The target is a CoA-binding domain-containing protein from Erysipelotrichaceae bacterium.

Target sequence: MNNPLTILKDSQTFAVLGVNQDFDSYANKILRKLREKHKVAFPVNPKYTSLFNEIIYERLENTPTVPEVVVFVVNPTIGIQYLQTIKDLGIKTIWLQPGTISDELLAKAKELDLEAIDACVLVVSQYL

Starting binder sequence: MKKLSREEKQARHKEAMLKQRAENKALEKKLAEKGIPLSKDLKEWLESKEAFYKALEKFFGWGQ

The structures and binding effects described here are model predictions, and experiments might show something different.

## Design 1: A55->P

With A55->P, in the binder's second helix, computed binding went down relative to the starting design. Alanine had rested against target V40, whereas the proline variant could not be placed reliably on the target. Proline lacks the backbone NH needed for helical hydrogen bonding, so it may have distorted the helix. The starting design remained the current lead.

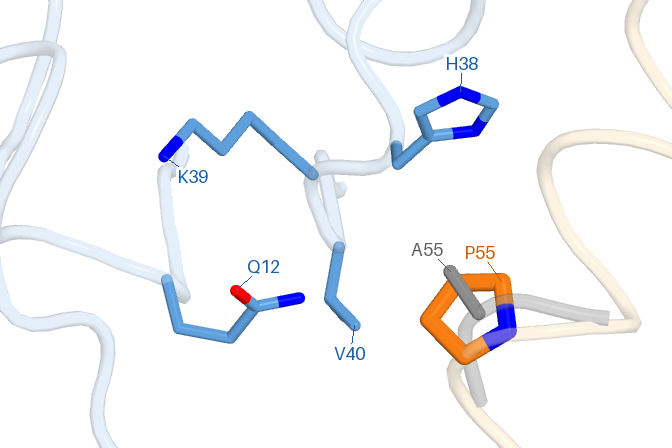
A55->P overlaid on the earlier design's pose, with the old side chain in gray, the new one in orange and target Q12, H38, K39 and V40 in blue. Here and below, any dashes link polar atoms that lie close in one sampled model; the text follows the consensus of the predictions, so the two can differ.

## Design 2: F52->R

The second-helix change F52->R was expected to give a much weaker binder and was dropped. Phenylalanine had lain against target R35 and F42, and no dependable binding arrangement emerged for the variant. Arginine probably sacrificed aromatic packing while bringing a positive charge close to that of target R35.

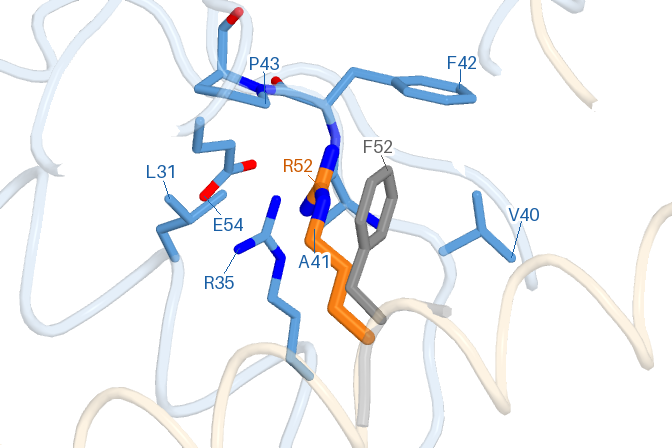
F52->R overlaid on the earlier design's pose, among target residues including R35, F42 and E54.

## Design 3: H13->A + A51->Q

Computed binding went up with H13->A + A51->Q, and this design became the current lead. In the first helix, A13 kept histidine's contact with target P64 but gave up target Y57. In the second, Q51 still touched target R35 and also reached E36.

Elsewhere, binder K9 and Q20 gained contacts with target P64 and N53, respectively, while binder R6, Q10 and W45 lost hydrogen bonds to the target backbone. Either a closer fit of the small alanine or the longer reach of glutamine could have helped.

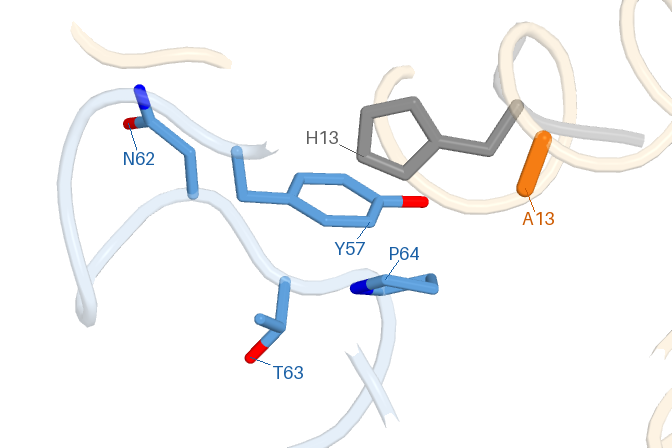
H13->A beside target Y57, N62, T63 and P64.

## Design 4: F52->Y

F52->Y yielded what was expected to be a stronger binder, and it was carried forward. Phenylalanine had touched target R35, A41 and F42, and tyrosine retained R35 and F42. Binder K9 and L56 lost their packing against target P64 and F42, respectively. An aromatic ring with a hydroxyl may suit this partly polar patch, but the contacts did not explain the gain.

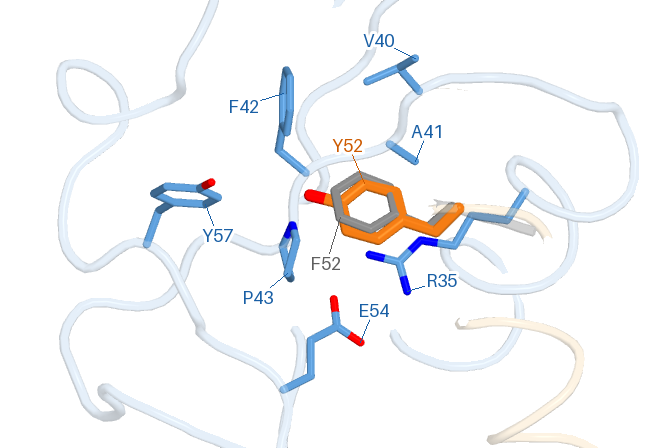
F52->Y among target residues including R35, A41, F42 and Y57.

## Design 5: K9->D + Q20->M

Two first-helix changes, K9->D + Q20->M, lowered computed binding and were not kept. Binder K9 and Q20 had hydrogen-bonded to the backbone of target E61 and N53, respectively. Afterward, D9 only packed against target N62, and M20 against target N53 and E54. Neither new side chain can normally donate a hydrogen bond, a loss that may have outweighed the new bonds from binder R6 to the backbone of target E61 and T63.

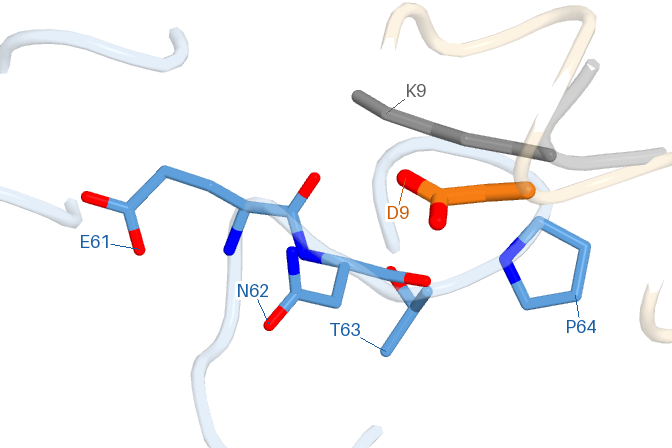
K9->D next to target E61, N62, T63 and P64.

## Design 6: D41->K

Computed binding was essentially unchanged by D41->K in the second helix, so the current lead kept its aspartate. Both side chains touched target F23, and lysine replaced a like-charge pairing with target D24 by a salt bridge. Exposed salt bridges often contribute little because water competes for the charges. Any benefit may also have been offset as binder K49 lost its hydrogen bond to the backbone of target F52.

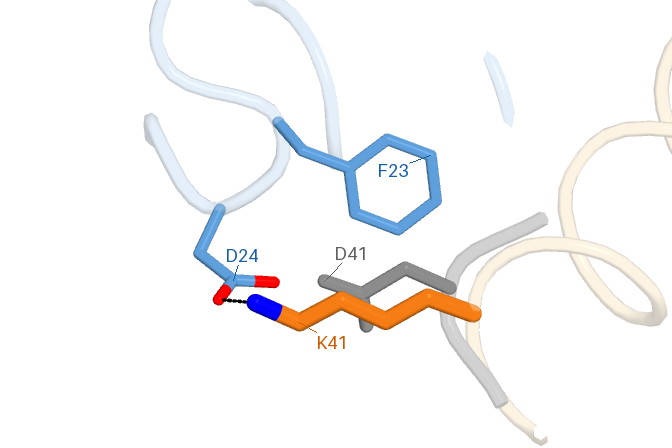
D41->K alongside target F23 and D24.

## Design 7: R6->H + Q10->S

After R6->H + Q10->S, early in the first helix, computed binding fell sharply, and the pair was discarded. Binder Q10 had packed against target P64, which binder R6 only grazed. Neither replacement held a lasting contact, and binder A55 also parted from target V40. Serine was plausibly too short to reach the target, although the histidine may have shared responsibility.

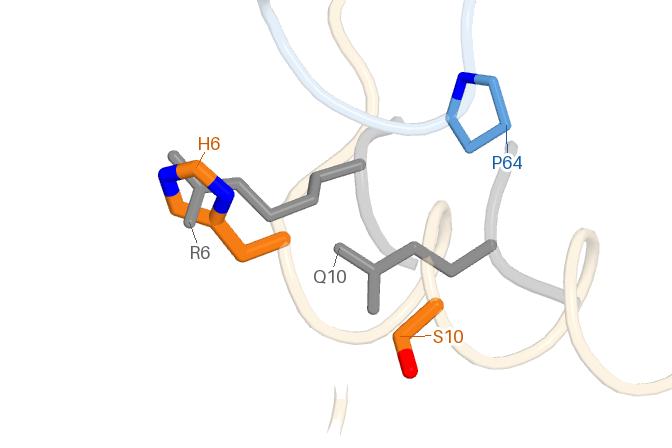
R6->H + Q10->S shown with target P64.

## Design 8: Q51->D + Y52->F

The design carrying Q51->D + Y52->F was expected to be a weaker binder and was set aside. Glutamine had touched target R35 and E36 and hydrogen-bonded to the E36 backbone, whereas the shorter aspartate touched only R35. Binder F52 regained target A41 alongside R35 and F42. Undoing the favorable change of design 4 probably accounted for some of the decline, and an acidic group near target E36 may have added to it.

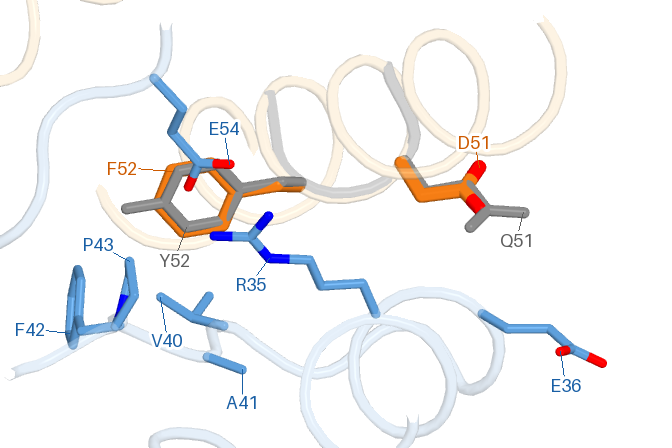
Q51->D + Y52->F facing target residues including R35, E36, A41 and F42.

## Design 9: A13->S

A13->S sent computed binding steeply down, and the alanine was retained. Its methyl group had sat against target P64, while the serine variant could not be positioned with confidence. Burying a hydroxyl against the nonpolar proline ring may be costly. However, the larger, polar histidine had been accommodated here, so the size of the loss remained unexplained.

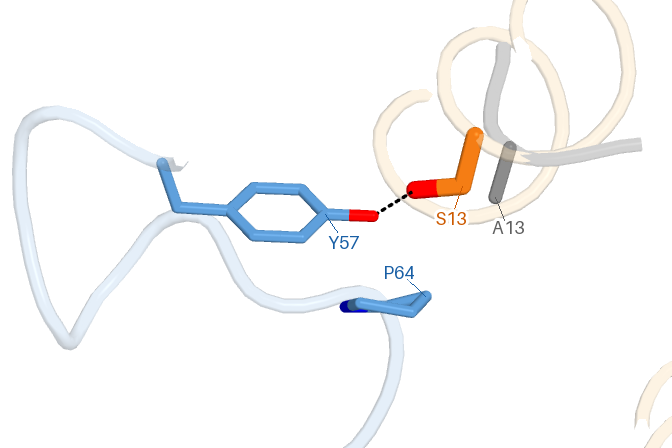
A13->S near target Y57 and P64.

## Design 10: F59->R

A much weaker binder was predicted for F59->R, near the end of the second helix, and the current lead stood. The phenylalanine ring had spanned target Q12, T13, V40 and T65, but arginine reached only T13 and V40. A flexible, charged side chain was probably a poor substitute for a flat ring over the methyl groups of valine and threonine.

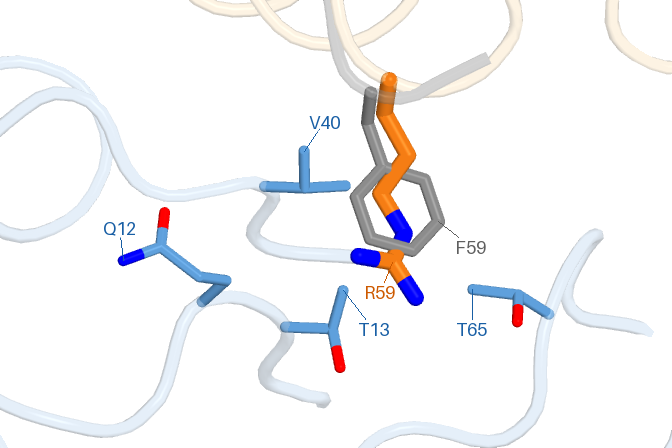
F59->R with target Q12, T13, V40 and T65.

## Design 11: W45->L + Q51->A

With W45->L + Q51->A, both in the second helix, computed binding rose, making this design the current lead. Tryptophan had touched target F23, L31, R32 and F52 and hydrogen-bonded to the backbone of the last. Leucine kept just the two target phenylalanines. Binder A51 stayed against target R35 but lost glutamine's packing and hydrogen bond with target E36.

The contacts alone did not explain the improvement. Leucine may have fitted the aromatic patch more comfortably than the bulky tryptophan, but neither change was tested separately.

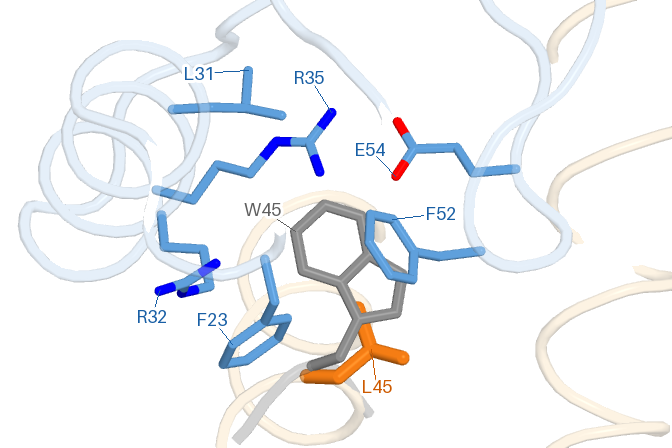
W45->L among target residues including F23, L31, R32 and F52.

## Design 12: L45->E + Y52->N

L45->E + Y52->N caused a large drop in computed binding and was rejected. Like leucine, glutamate touched target F23 and F52, but it placed a charge against their nonpolar rings. Binder N52 kept contact with target R35 and added a hydrogen bond to it, yet lost tyrosine's packing against target F42. Either change could have undermined the hydrophobic part of the interface.

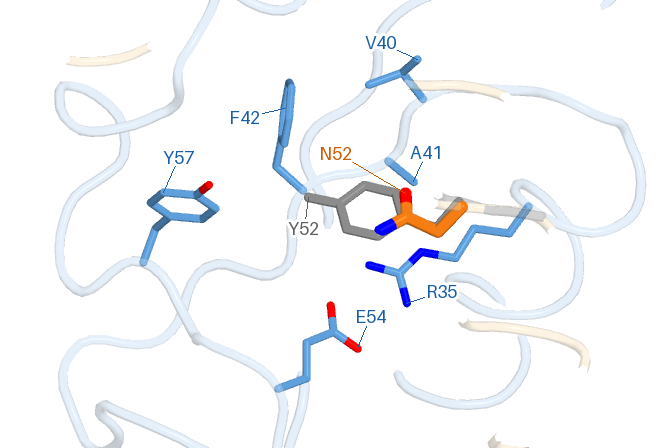
Y52->N opposite target residues including R35, V40 and F42.

## Design 13: Q10->Y + E23->N

The first-helix pair Q10->Y + E23->N was expected to make a far weaker binder and went no further. Binder Q10 had packed against target P64 and hydrogen-bonded to its backbone, while binder E23 had hydrogen-bonded to target N53. Neither replacement engaged the target consistently. Tyrosine may have been too bulky and asparagine too short, and a new contact between binder L56 and target V40 did not compensate.

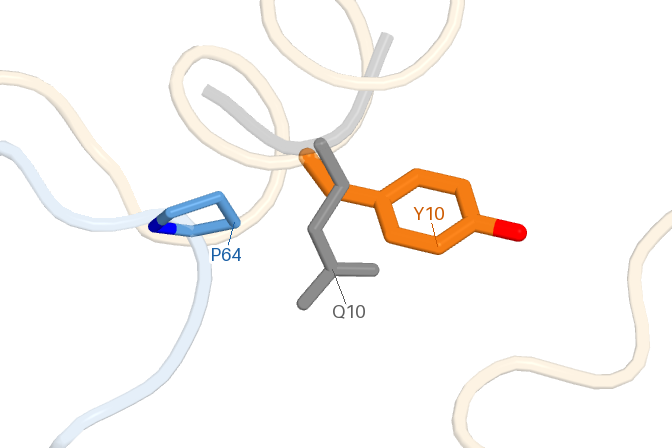
Q10->Y shown with target P64.

## Design 14: F59->I + F60->S

Computed binding went down greatly with F59->I + F60->S, so both phenylalanines stayed. Isoleucine held on to target Q12 and V40 but lost T13 and T65. Serine maintained none of the packing that binder F60 had made against target P64 and T65. Binder Q10 also lost its hydrogen bond, and binder A55 its contact with target V40, suggesting that the two rings together helped seat both helices.

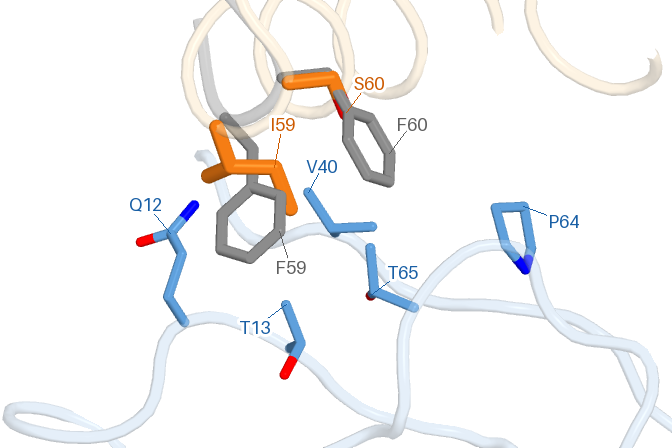
F59->I + F60->S with target Q12, T13, V40, P64 and T65.

## Design 15: Q10->K + A55->I

Combining changes in both helices, Q10->K + A55->I was predicted to bind much more weakly and was not adopted. Binder Q10 had engaged target P64, and binder A55 had met target V40, but the variant's placement was too uncertain to assign contacts. The branched isoleucine may have crowded a space suited to alanine, or lysine may have failed to reproduce glutamine's fit.

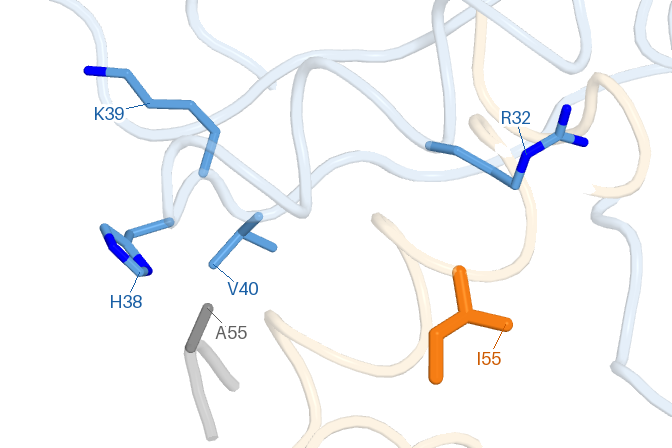
A55->I overlaid on the earlier design's pose, near target R32, H38, K39 and V40.

## Design 16: Q10->L + E23->L

For Q10->L + E23->L, computed binding fell far below that of the current lead, which was retained. Binder L10 only brushed target P64, and binder L23 had no persistent partner. Leucine side chains cannot form the hydrogen bonds that glutamine and glutamate had made to target P64 and N53, which probably contributed. Binder K49 also lost its bond to the backbone of target N53.

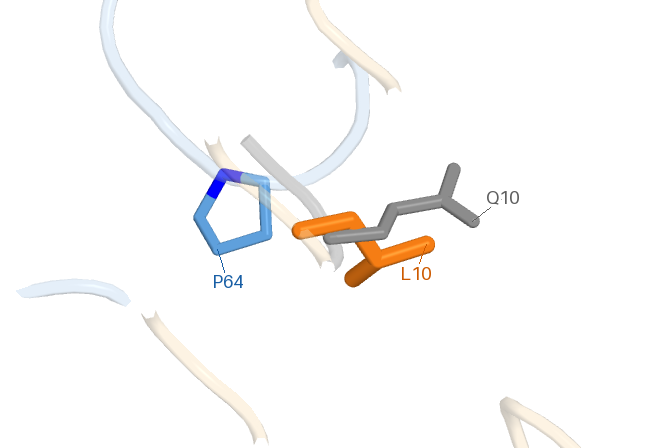
Q10->L beside target P64.

## Design 17: E44->D + S48->N

E44->D + S48->N, one turn apart in the second helix, was expected to give a weaker binder and was left out. Glutamate had touched target F23 and R32 and formed a salt bridge with the arginine. Aspartate, one methylene shorter, apparently could not reach either.

Asparagine kept serine's contact with target R32, hydrogen-bonded to its backbone and also touched R35. Binder K49 traded its bond to target N53 for a salt bridge with E54, while binder A51 and Y52 lost target R35 and F42, respectively. The new polar contacts seemingly did not repay these losses.

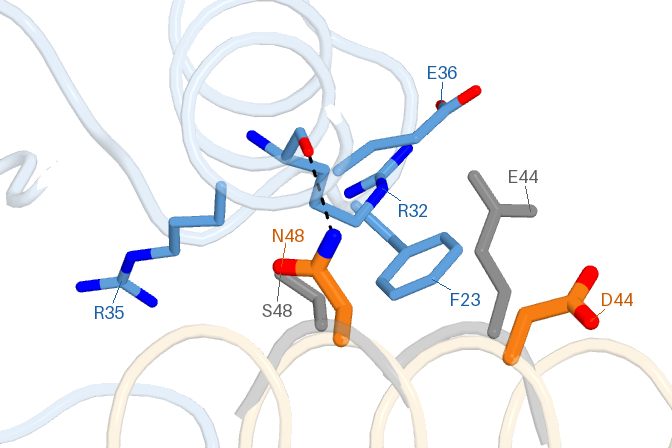
E44->D + S48->N with target F23, R32, R35 and E36.

## What the predictions favored

Design 11 was the best overall and was expected to be a far stronger binder than the starting design. It carried H13->A + W45->L + F52->Y, with position 51 restored to alanine.

Final binder sequence: MKKLSREEKQARAKEAMLKQRAENKALEKKLAEKGIPLSKDLKELLESKEAYYKALEKFFGWGQ

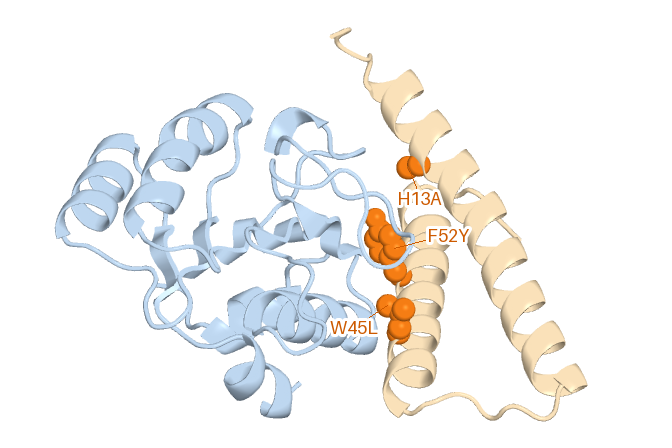
The whole final complex, with the target in pale blue, the binder in pale orange and the side chains that differ from the start as orange spheres.

Along the binder's second helix, the predictions favored hydrophobic packing: leucine at 45 against target F23 and F52, an aromatic ring at 52, preferably tyrosine, against target R35 and F42, and phenylalanines at 59 and 60 over target V40, P64 and T65. Small residues at binder positions 48, 51 and 55 lay between these, and binder E44 was long enough to pair with target R32. Binder position 41 accepted either charge.

Along the first helix, the preferred design set A13 and Q10 against target P64, with binder K9 and E23 hydrogen-bonding to target E61 and N53. Preferences at binder positions 13, 52, 55 and 59 had support from single changes, while the others rested on pairs and were less certain.

The predictions argued against charges at binder positions 45, 52 and 59, serine at 13, proline and possibly bulky residues at 55, and replacing Q10 or shortening E44. They appeared to reward side chains of suitable size and polarity more than additional contacts.